Interviewer: The target is a cyanovirin-N domain-containing protein from Aspergillaceae, with this sequence: MRFTSTFLILAAAMGAIAAPNAEPVQLEARDERISVDICSGVNLGNCINIGIYTQHQCYNLNGSPVNDNVKSVRIPNGYRCRFWDSTKCNGGGTGDIQAPGNNNINGGSLSSIKCYKN

The starting nanobody, numbered sequentially along its chain, is: DVQLQASGGGSVQAGGSLRLSCVASQNILSFQKLGWYRQVPGSQRERVALINKRGILYAGSVEGRFTISRDNAKNSIYLQMNNLKPEDSAVYYCRAIGDDSYWGQGTQVTVSS

Folding the sequences together gives this model.
Amino acid sequence: MRFTSTFLILAAAMGAIAAPNAEPVQLEARDERISVDICSGVNLGNCINIGIYTQHQCYNLNGSPVNDNVKSVRIPNGYRCRFWDSTKCNGGGTGDIQAPGNNNINGGSLSSIKCYKN
Amino acid sequence: DVQLQASGGGSVQAGGSLRLSCVASQNILSFQKLGWYRQVPGSQRERVALINKRGILYAGSVEGRFTISRDNAKNSIYLQMNNLKPEDSAVYYCRAIGDDSYWGQGTQVTVSS
Repeated sequence: MRFTSTFLILAAAMGAIAAPNAEPVQLEARDERISVDICSGVNLGNCINIGIYTQHQCYNLNGSPVNDNVKSVRIPNGYRCRFWDSTKCNGGGTGDIQAPGNNNINGGSLSSIKCYKN
Repeated sequence: DVQLQASGGGSVQAGGSLRLSCVASQNILSFQKLGWYRQVPGSQRERVALINKRGILYAGSVEGRFTISRDNAKNSIYLQMNNLKPEDSAVYYCRAIGDDSYWGQGTQVTVSS
């Protein structure tokens, strides 16, 4: 029988884990969790579905099948999203994409997303 | 911080060739994407060529004429530009992209007819 909790804590405590799976989320009064489809094909083909908090969460696409391969996006009514070429939502990107999304994005270099309530 | 030094621009007649070079201040293997962009006054920078994990992407207007390459030992990326046209005239920027995005200083390419 292993000390699973202790060894899990020890592995986390080693600090060798590069980063958590997601950026820390700072929840504000306007933050909402929405569902977005990000697709590697045009016209909403071959999608992953993510949950993302609006306003403050930068979602890193690296490691997903849509990283550097975003061709379309579905965004729920009342929201907008931006993609960036970096993994930390900075530098250059698409600018605002309003609901319901965009069916043909030249997104061969996109690696992060943030969403905002309108 | 990461510095990128672009060079190799200049003036050339249409149909000519130029080779752009960009030297990075840190190991280029630490970046996920490396590329060349260009900008004419009054326009946004446009992606010309990009190396990433999926391969190489070219803008349609340069495909077949331009070749991006890298030399990891020299921390360098290159853009070979052949059969240059007046519409290729722009300031060319190299770019390295990872967690953050870094730009080189521009190098002017002028193609006269």

Designer: Every verdict on binding rests on a predicted interface score, and the structures too are computed rather than measured.

Interviewer: What does Q32N do in the nanobody's CDR1?

Designer: It is predicted to bind about as well as the start, which remains the current lead. Gln32 only grazes the target's Asn62 and Thr87. The shorter Asn reaches just Thr87, so the amide's brush with Asn62 seems to matter little.

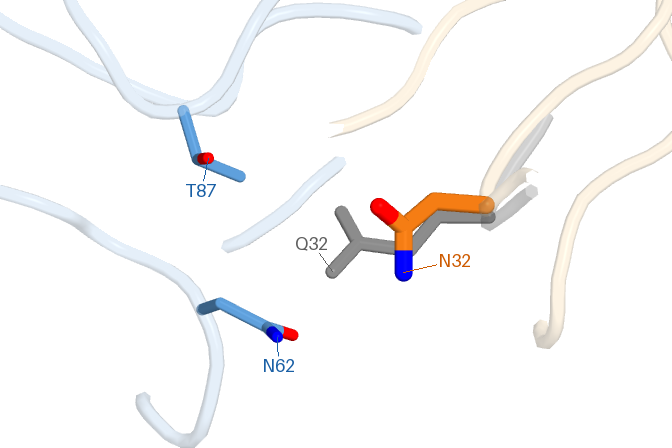
Close-up of Q32N near target Asn62 and Thr87, with the old side chain gray, the new one orange and target residues blue. Only one of the repeated predictions is pictured each time, with dashes for its possible hydrogen bonds; the text counts only contacts that most of the models share.

Interviewer: How about K33H in CDR1, with R95K and G98T in CDR3?

Designer: That variant is a far poorer predicted binder, with no reliable pose. In the current lead, Lys33 forms a salt bridge with target Asp68 and Arg95 forms one with target Asp85, while Gly98 pairs backbones with target Thr87. Histidine is shorter than lysine and mostly neutral, so it may lose the first bridge, though any of the edits could be responsible.

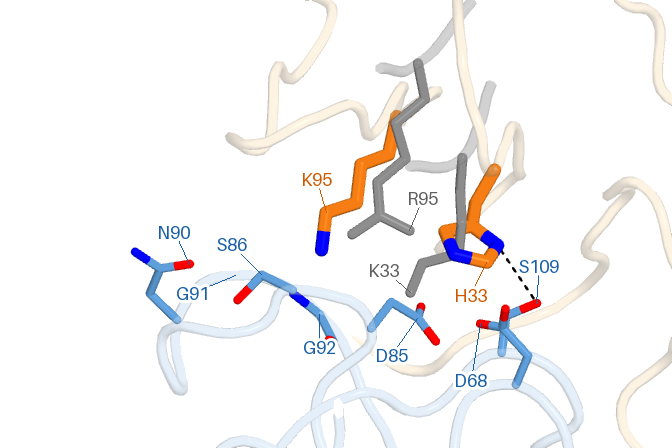
Close-up of K33H and R95K with target residues including Asp68, Asp85 and Ser109.

Interviewer: And K33R, with L50R and N52T in CDR2?

Designer: It is predicted to bind far worse, and finds no convincing placement. Besides its salt bridge, Lys33 hydrogen-bonds to the target's Ser111 and the backbone of Asp85 and Ser109. Nearby, the binder's Leu50 rests on target Ser109 and its Asn52 on target Asp68. Two bulky arginines might crowd this patch, even though positive charge suits the aspartates.

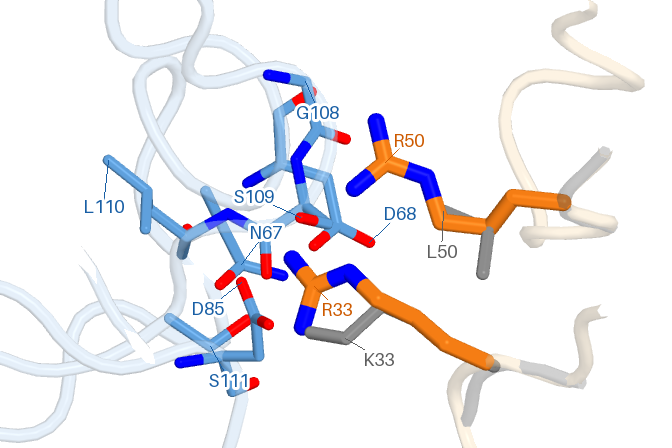
Close-up of K33R and L50R laid onto the earlier design's pose, near target Asp68, Asp85, Ser109 and Ser111.

Interviewer: What happens with L50F, R54M and D100E?

Designer: The variant is far inferior by the score, and its pose is uncertain. Arg54 in CDR2 donates hydrogen bonds to the backbone of target Pro65 and Asn67, which methionine's side chain cannot do. The larger ring at 50 may also fit poorly, and lengthening Asp100 in CDR3 could disturb its bond to target Asn90.

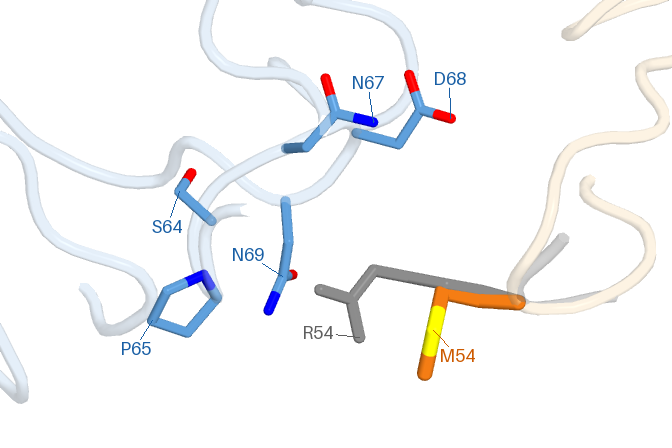
Close-up of R54M laid onto the earlier design's pose, near target Pro65, Asn67, Asp68 and Asn69.

Interviewer: Where do Q32L, G98S and D100Q take it?

Designer: This combination is predicted to bind better and becomes the current lead. Leu32 grazes the same target residues as Gln did, and Ser98 keeps the backbone pairing with target Thr87. Gln100 gives up the bond to target Asn90, which now bonds to the backbone of binder Asp99. Asp99 in turn loses hydrogen bonds to target Thr87 and Lys88, and Lys33 no longer packs on target Ser109. These contacts don't readily explain the gain, but removing a negative charge may help near target Asp85.

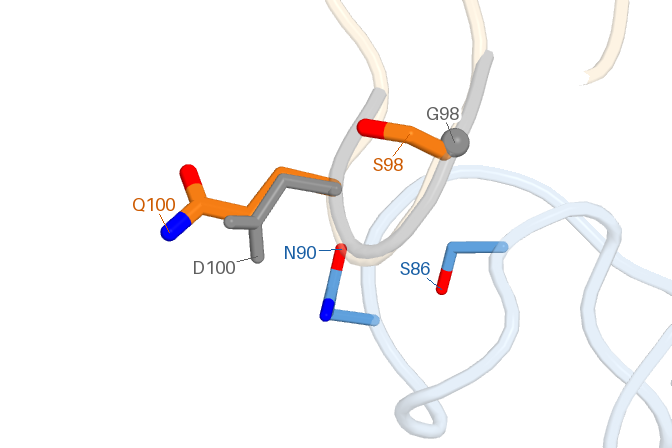
Close-up of G98S and D100Q with target Ser86 and Asn90.

Interviewer: What about D99E alone, in CDR3?

Designer: Predicted binding is essentially unchanged, so Asp99 stays. Glutamate keeps the packing and salt bridge with target Lys88, along with the backbone bond to target Asn90. A flexible lysine can presumably meet an acid of either length.

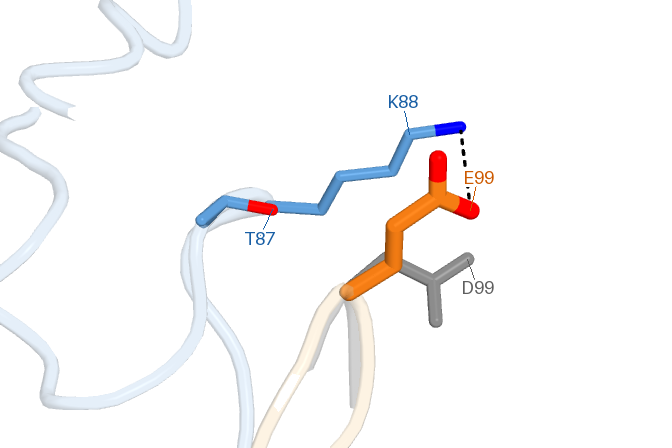
Close-up of D99E with target Thr87 and Lys88.

Interviewer: How do N52Y, K53G and D99A fare together?

Designer: They are expected to give a much weaker binder, with no dependable pose. Tyrosine puts a large ring where Asn52 hydrogen-bonds to target Asp68, and alanine removes the salt bridge to target Lys88. Lys53 has no steady target contact, but glycine there could loosen CDR2. The effects can't be separated.

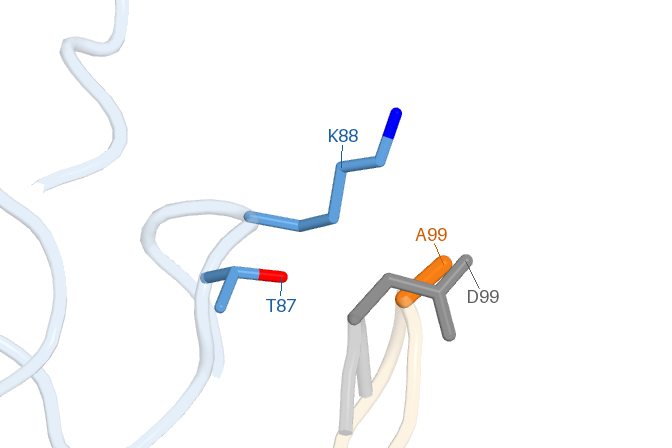
Close-up of D99A with target Thr87 and Lys88.

Interviewer: And the combination of L32H, R95S and I97K?

Designer: It is predicted to bind far worse, and no pose can be trusted. Serine cannot replace Arg95's salt bridge to target Asp85. Lysine puts a long, charged chain where Ile97 in CDR3 lies against target Asp85 and Ser86. Either seems a likelier cause than the edit at the lightly engaged Leu32.

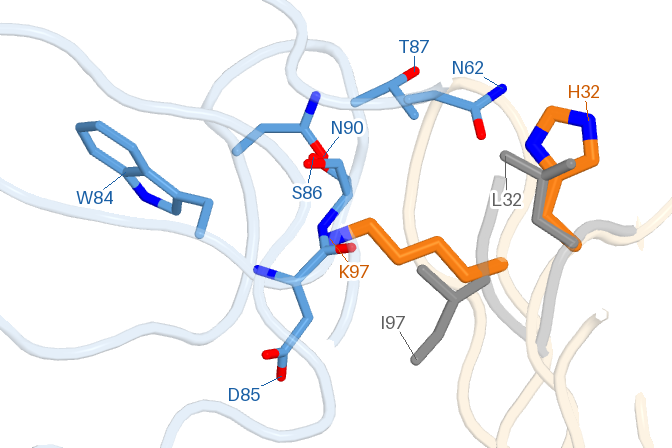
Close-up of I97K and L32H laid onto the earlier design's pose, near target Asn62, Asp85, Ser86 and Thr87.

Interviewer: What comes of K53D, D99E and S101R?

Designer: A poorer predicted binder, so it is set aside. The pose shifts: Arg101 in CDR3 forms a salt bridge with target Asp85, Asp53 bonds to target Asn62, and Glu99 leaves target Lys88 for Asn90 and Gly92. The binder's framework Arg47 trades its bonds to target Asn106 and Ser109 for backbone bonds to Asp68 and Gly108. D99E alone is neutral, which points toward the other edits. Their new contacts apparently don't repay the disruption.

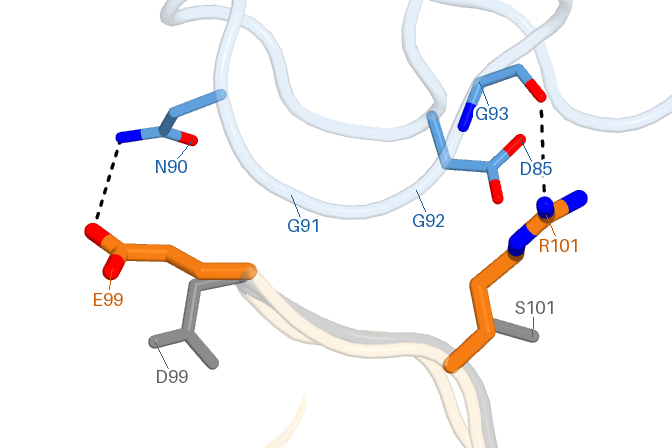
Close-up of D99E and S101R, with the old binder laid onto the new pose, near target Asp85, Asn90, Gly92 and Gly93.

Interviewer: How does the variant with N52R, I97T and Q100D do?

Designer: It is superior by the score and takes over as the current lead. Where Asn52 bonded to target Asp68, Arg52 bonds to the backbone of both Asp68 and Gly108, linking two target loops. Its long reach and several donors plausibly suit those carbonyls. Thr97 keeps isoleucine's packing on target Asp85 and Ser86, and Asp100 regains its bond to target Asn90. Lys33 also packs on target Asp85 and Ser109 again. No single edit can take the credit.

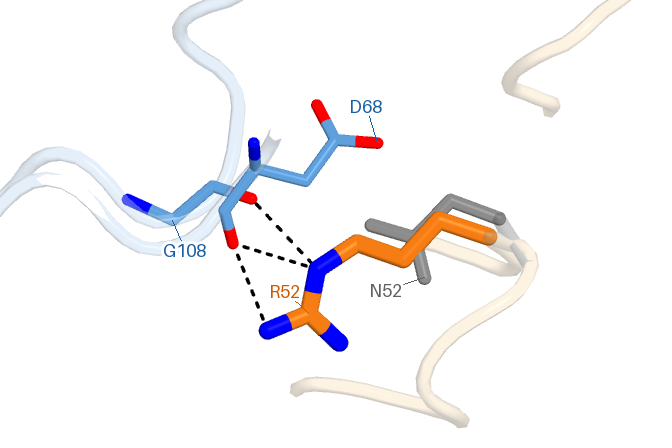
Close-up of N52R with target Asp68 and Gly108.

Interviewer: What does S98K change?

Designer: The variant is about level by the score, and Ser98 is kept. Lys98 holds target Thr87 through its backbone, so the side chain appears to matter little. The added packing of Leu32 on target Asn62 and a bond from Asp99 to target Thr87 bring no clear predicted benefit.

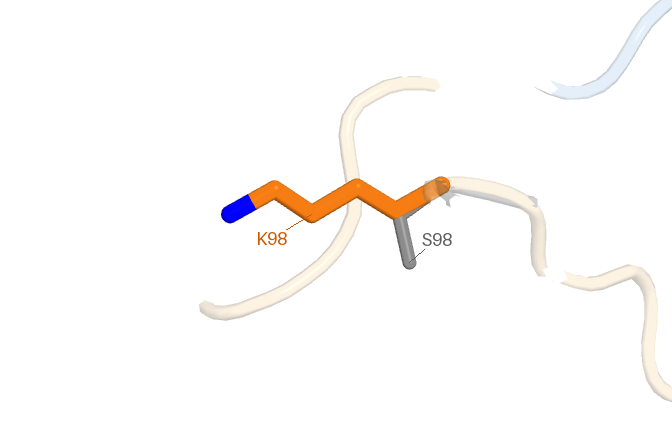
Close-up of S98K, with no target residue close enough to be drawn.

Interviewer: What about L32R, L50E and R54H?

Designer: That is a far poorer predicted binder, without a credible pose. Glu50 brings negative charge to Leu50's place on target Ser109, near acidic Asp68. His54 is probably too short to reproduce Arg54's bonds to the backbone of target Pro65 and Asn67. Arg32 adds charge at the edge, and its share is unknown.

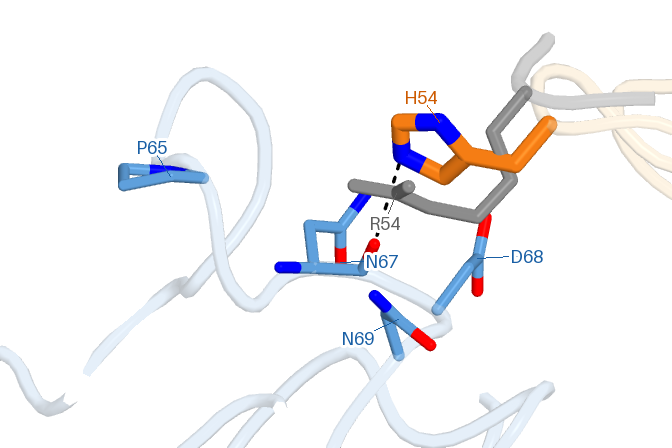
Close-up of R54H with target Pro65, Asn67, Asp68 and Asn69.

Interviewer: And D100Q on its own?

Designer: It is expected to be a stronger binder, and is now the current lead. Gln100 only skims target Ser86 and Asn90, losing aspartate's hydrogen bond to Asn90, while Leu32 settles against target Asn62. Shedding negative charge near target Asp85 may be worth more than that bond. It also suggests that the earlier gain came from N52R, I97T or both, despite Q100D.

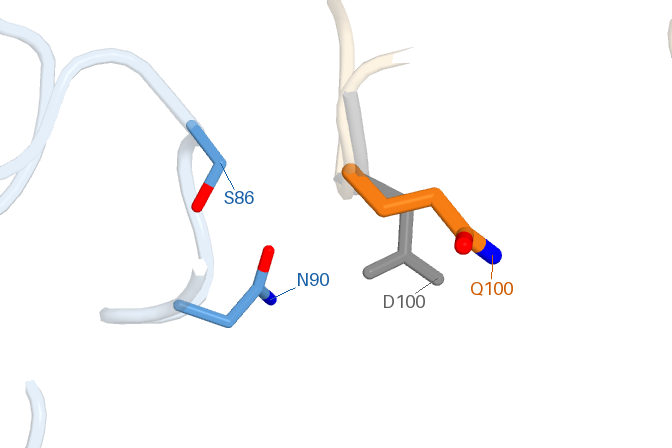
Close-up of D100Q with target Ser86 and Asn90.

Interviewer: How does R52K compare?

Designer: It is predicted to bind far worse. Lys52 still bonds to the backbone of target Asp68 and Gly108, so its own contacts don't explain the drop. The losses lie elsewhere: Leu32 leaves target Asn62, Arg54 stops packing on target Asn69, and Ser98 loses one bond to target Thr87. Arginine's broad, flat end may steady the whole interface in a way that charge alone cannot.

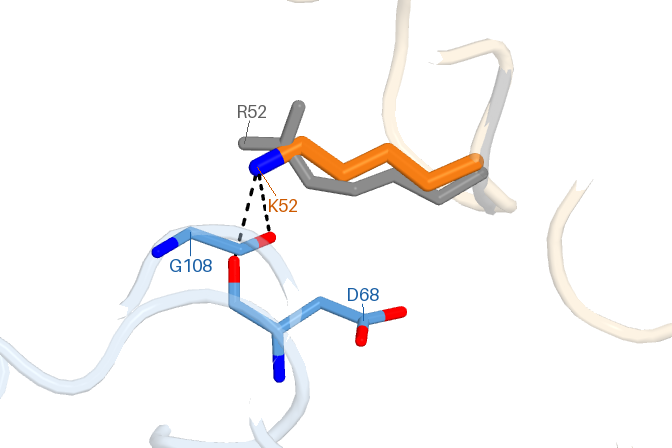
Close-up of R52K with target Asp68 and Gly108.

Interviewer: What happens with L32K, K33R and D99G?

Designer: The result is far inferior by the score, with no settled pose. The edits replace Leu32 against target Asn62, enlarge Lys33 between target Asp68 and Asp85, and remove Asp99's side chain from target Lys88. K33R again accompanies a large drop, hinting that the site fits lysine closely, though it never appears alone.

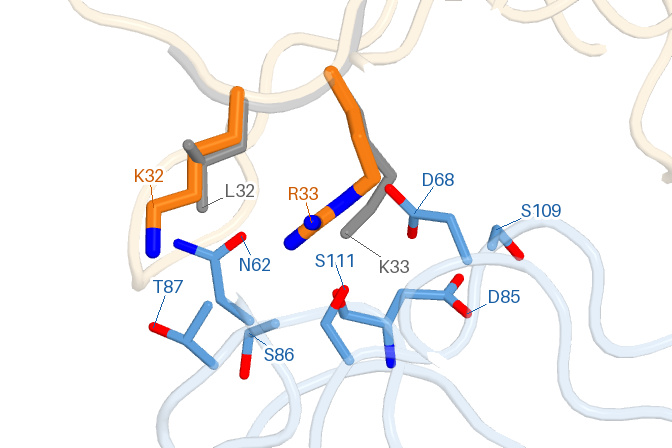
Close-up of K33R and L32K laid onto the earlier design's pose, near target Asn62, Asp68, Asp85 and Ser111.

Interviewer: And R52N, T97I and S98G?

Designer: These three returns to the starting residues are expected to make a much weaker binder. Asn52 bonds to target Asp68 but not Gly108, Ile97 packs as threonine did, and Gly98 keeps only the backbone pairing with target Thr87. Leu32 and Lys33 lose their packing on target Asn62 and Ser109, respectively. Given the R52K result, losing arginine is a likely contributor.

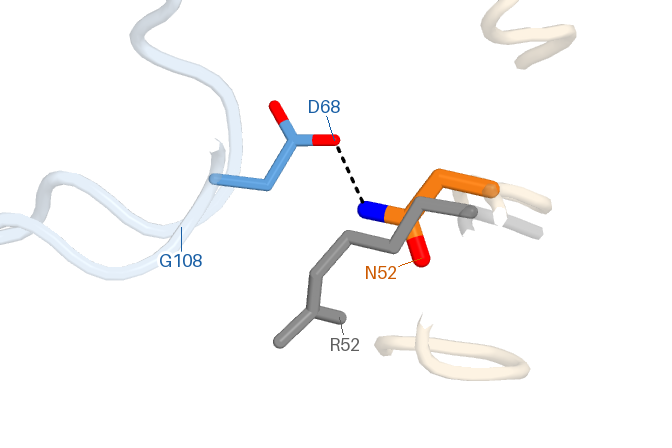
Close-up of R52N with target Asp68 and Gly108.

Interviewer: What about R52K with Q100N and S101N?

Designer: It is predicted to bind worse, so the current lead stands. Lys52 keeps the backbone bonds, but Arg54 again loses its packing on target Asn69. Asn100 remains a glancing contact, while Asn101 hydrogen-bonds to target Asn90, which serine only brushed. That may be why the drop is smaller than with R52K alone.

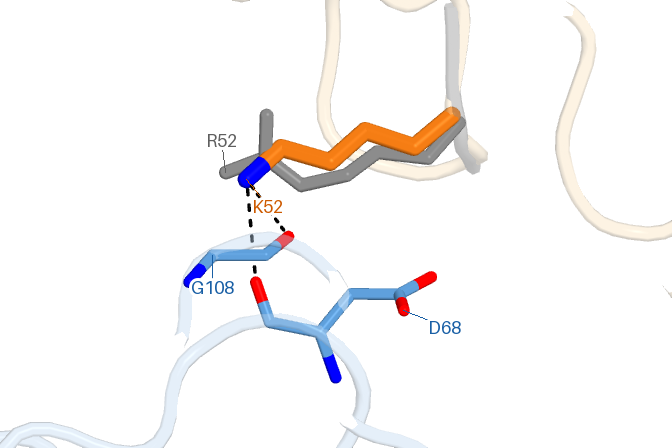
Close-up of R52K with target Asp68 and Gly108.

Interviewer: Which design comes out best overall?

Designer: The one carrying Q32L, N52R, I97T, G98S and D100Q. It is predicted to bind far better than the start, with a confidently modelled interface. Its sequence is: DVQLQASGGGSVQAGGSLRLSCVASQNILSFLKLGWYRQVPGSQRERVALIRKRGILYAGSVEGRFTISRDNAKNSIYLQMNNLKPEDSAVYYCRATSDQSYWGQGTQVTVSS

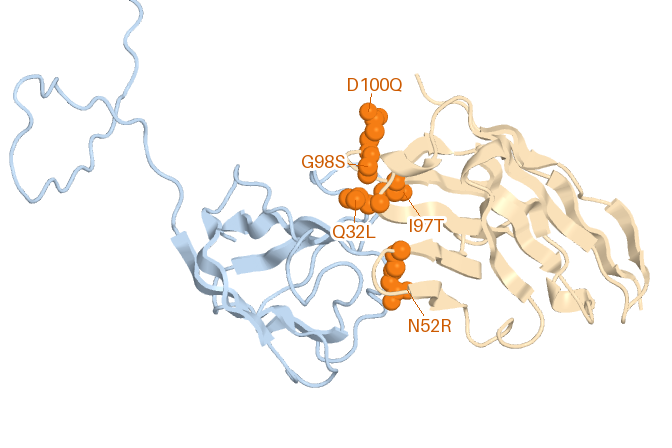
The whole final complex, with the target pale blue, the binder pale orange and the side chains that differ from the start as orange spheres.

Interviewer: So what does this target want from a binder?

Designer: The predictions favor basic side chains around its two aspartates and the neighboring backbone. The binder's Lys33 and Arg95 form salt bridges with target Asp68 and Asp85, while its Arg52 and Arg54 bond to loop backbone and Arg47 holds target Asn106 and Ser109. Single edits most clearly support arginine over lysine at 52, and neutral glutamine over aspartate at 100.

Around that core, the favored design sets Leu32, Leu50 and Leu57 against the target's Asn62, Ser109 and Gly108, and Thr97 against its Asp85 and Ser86. Position 98 works through its backbone and tolerates serine or lysine, while either acid suits 99, beside target Lys88.

The predictions argue against replacing Lys33, Leu50, Arg54 or Arg95, although those positions only change alongside others. They also warn against trusting a swap because it keeps the charge, or an edit because it adds a hydrogen bond.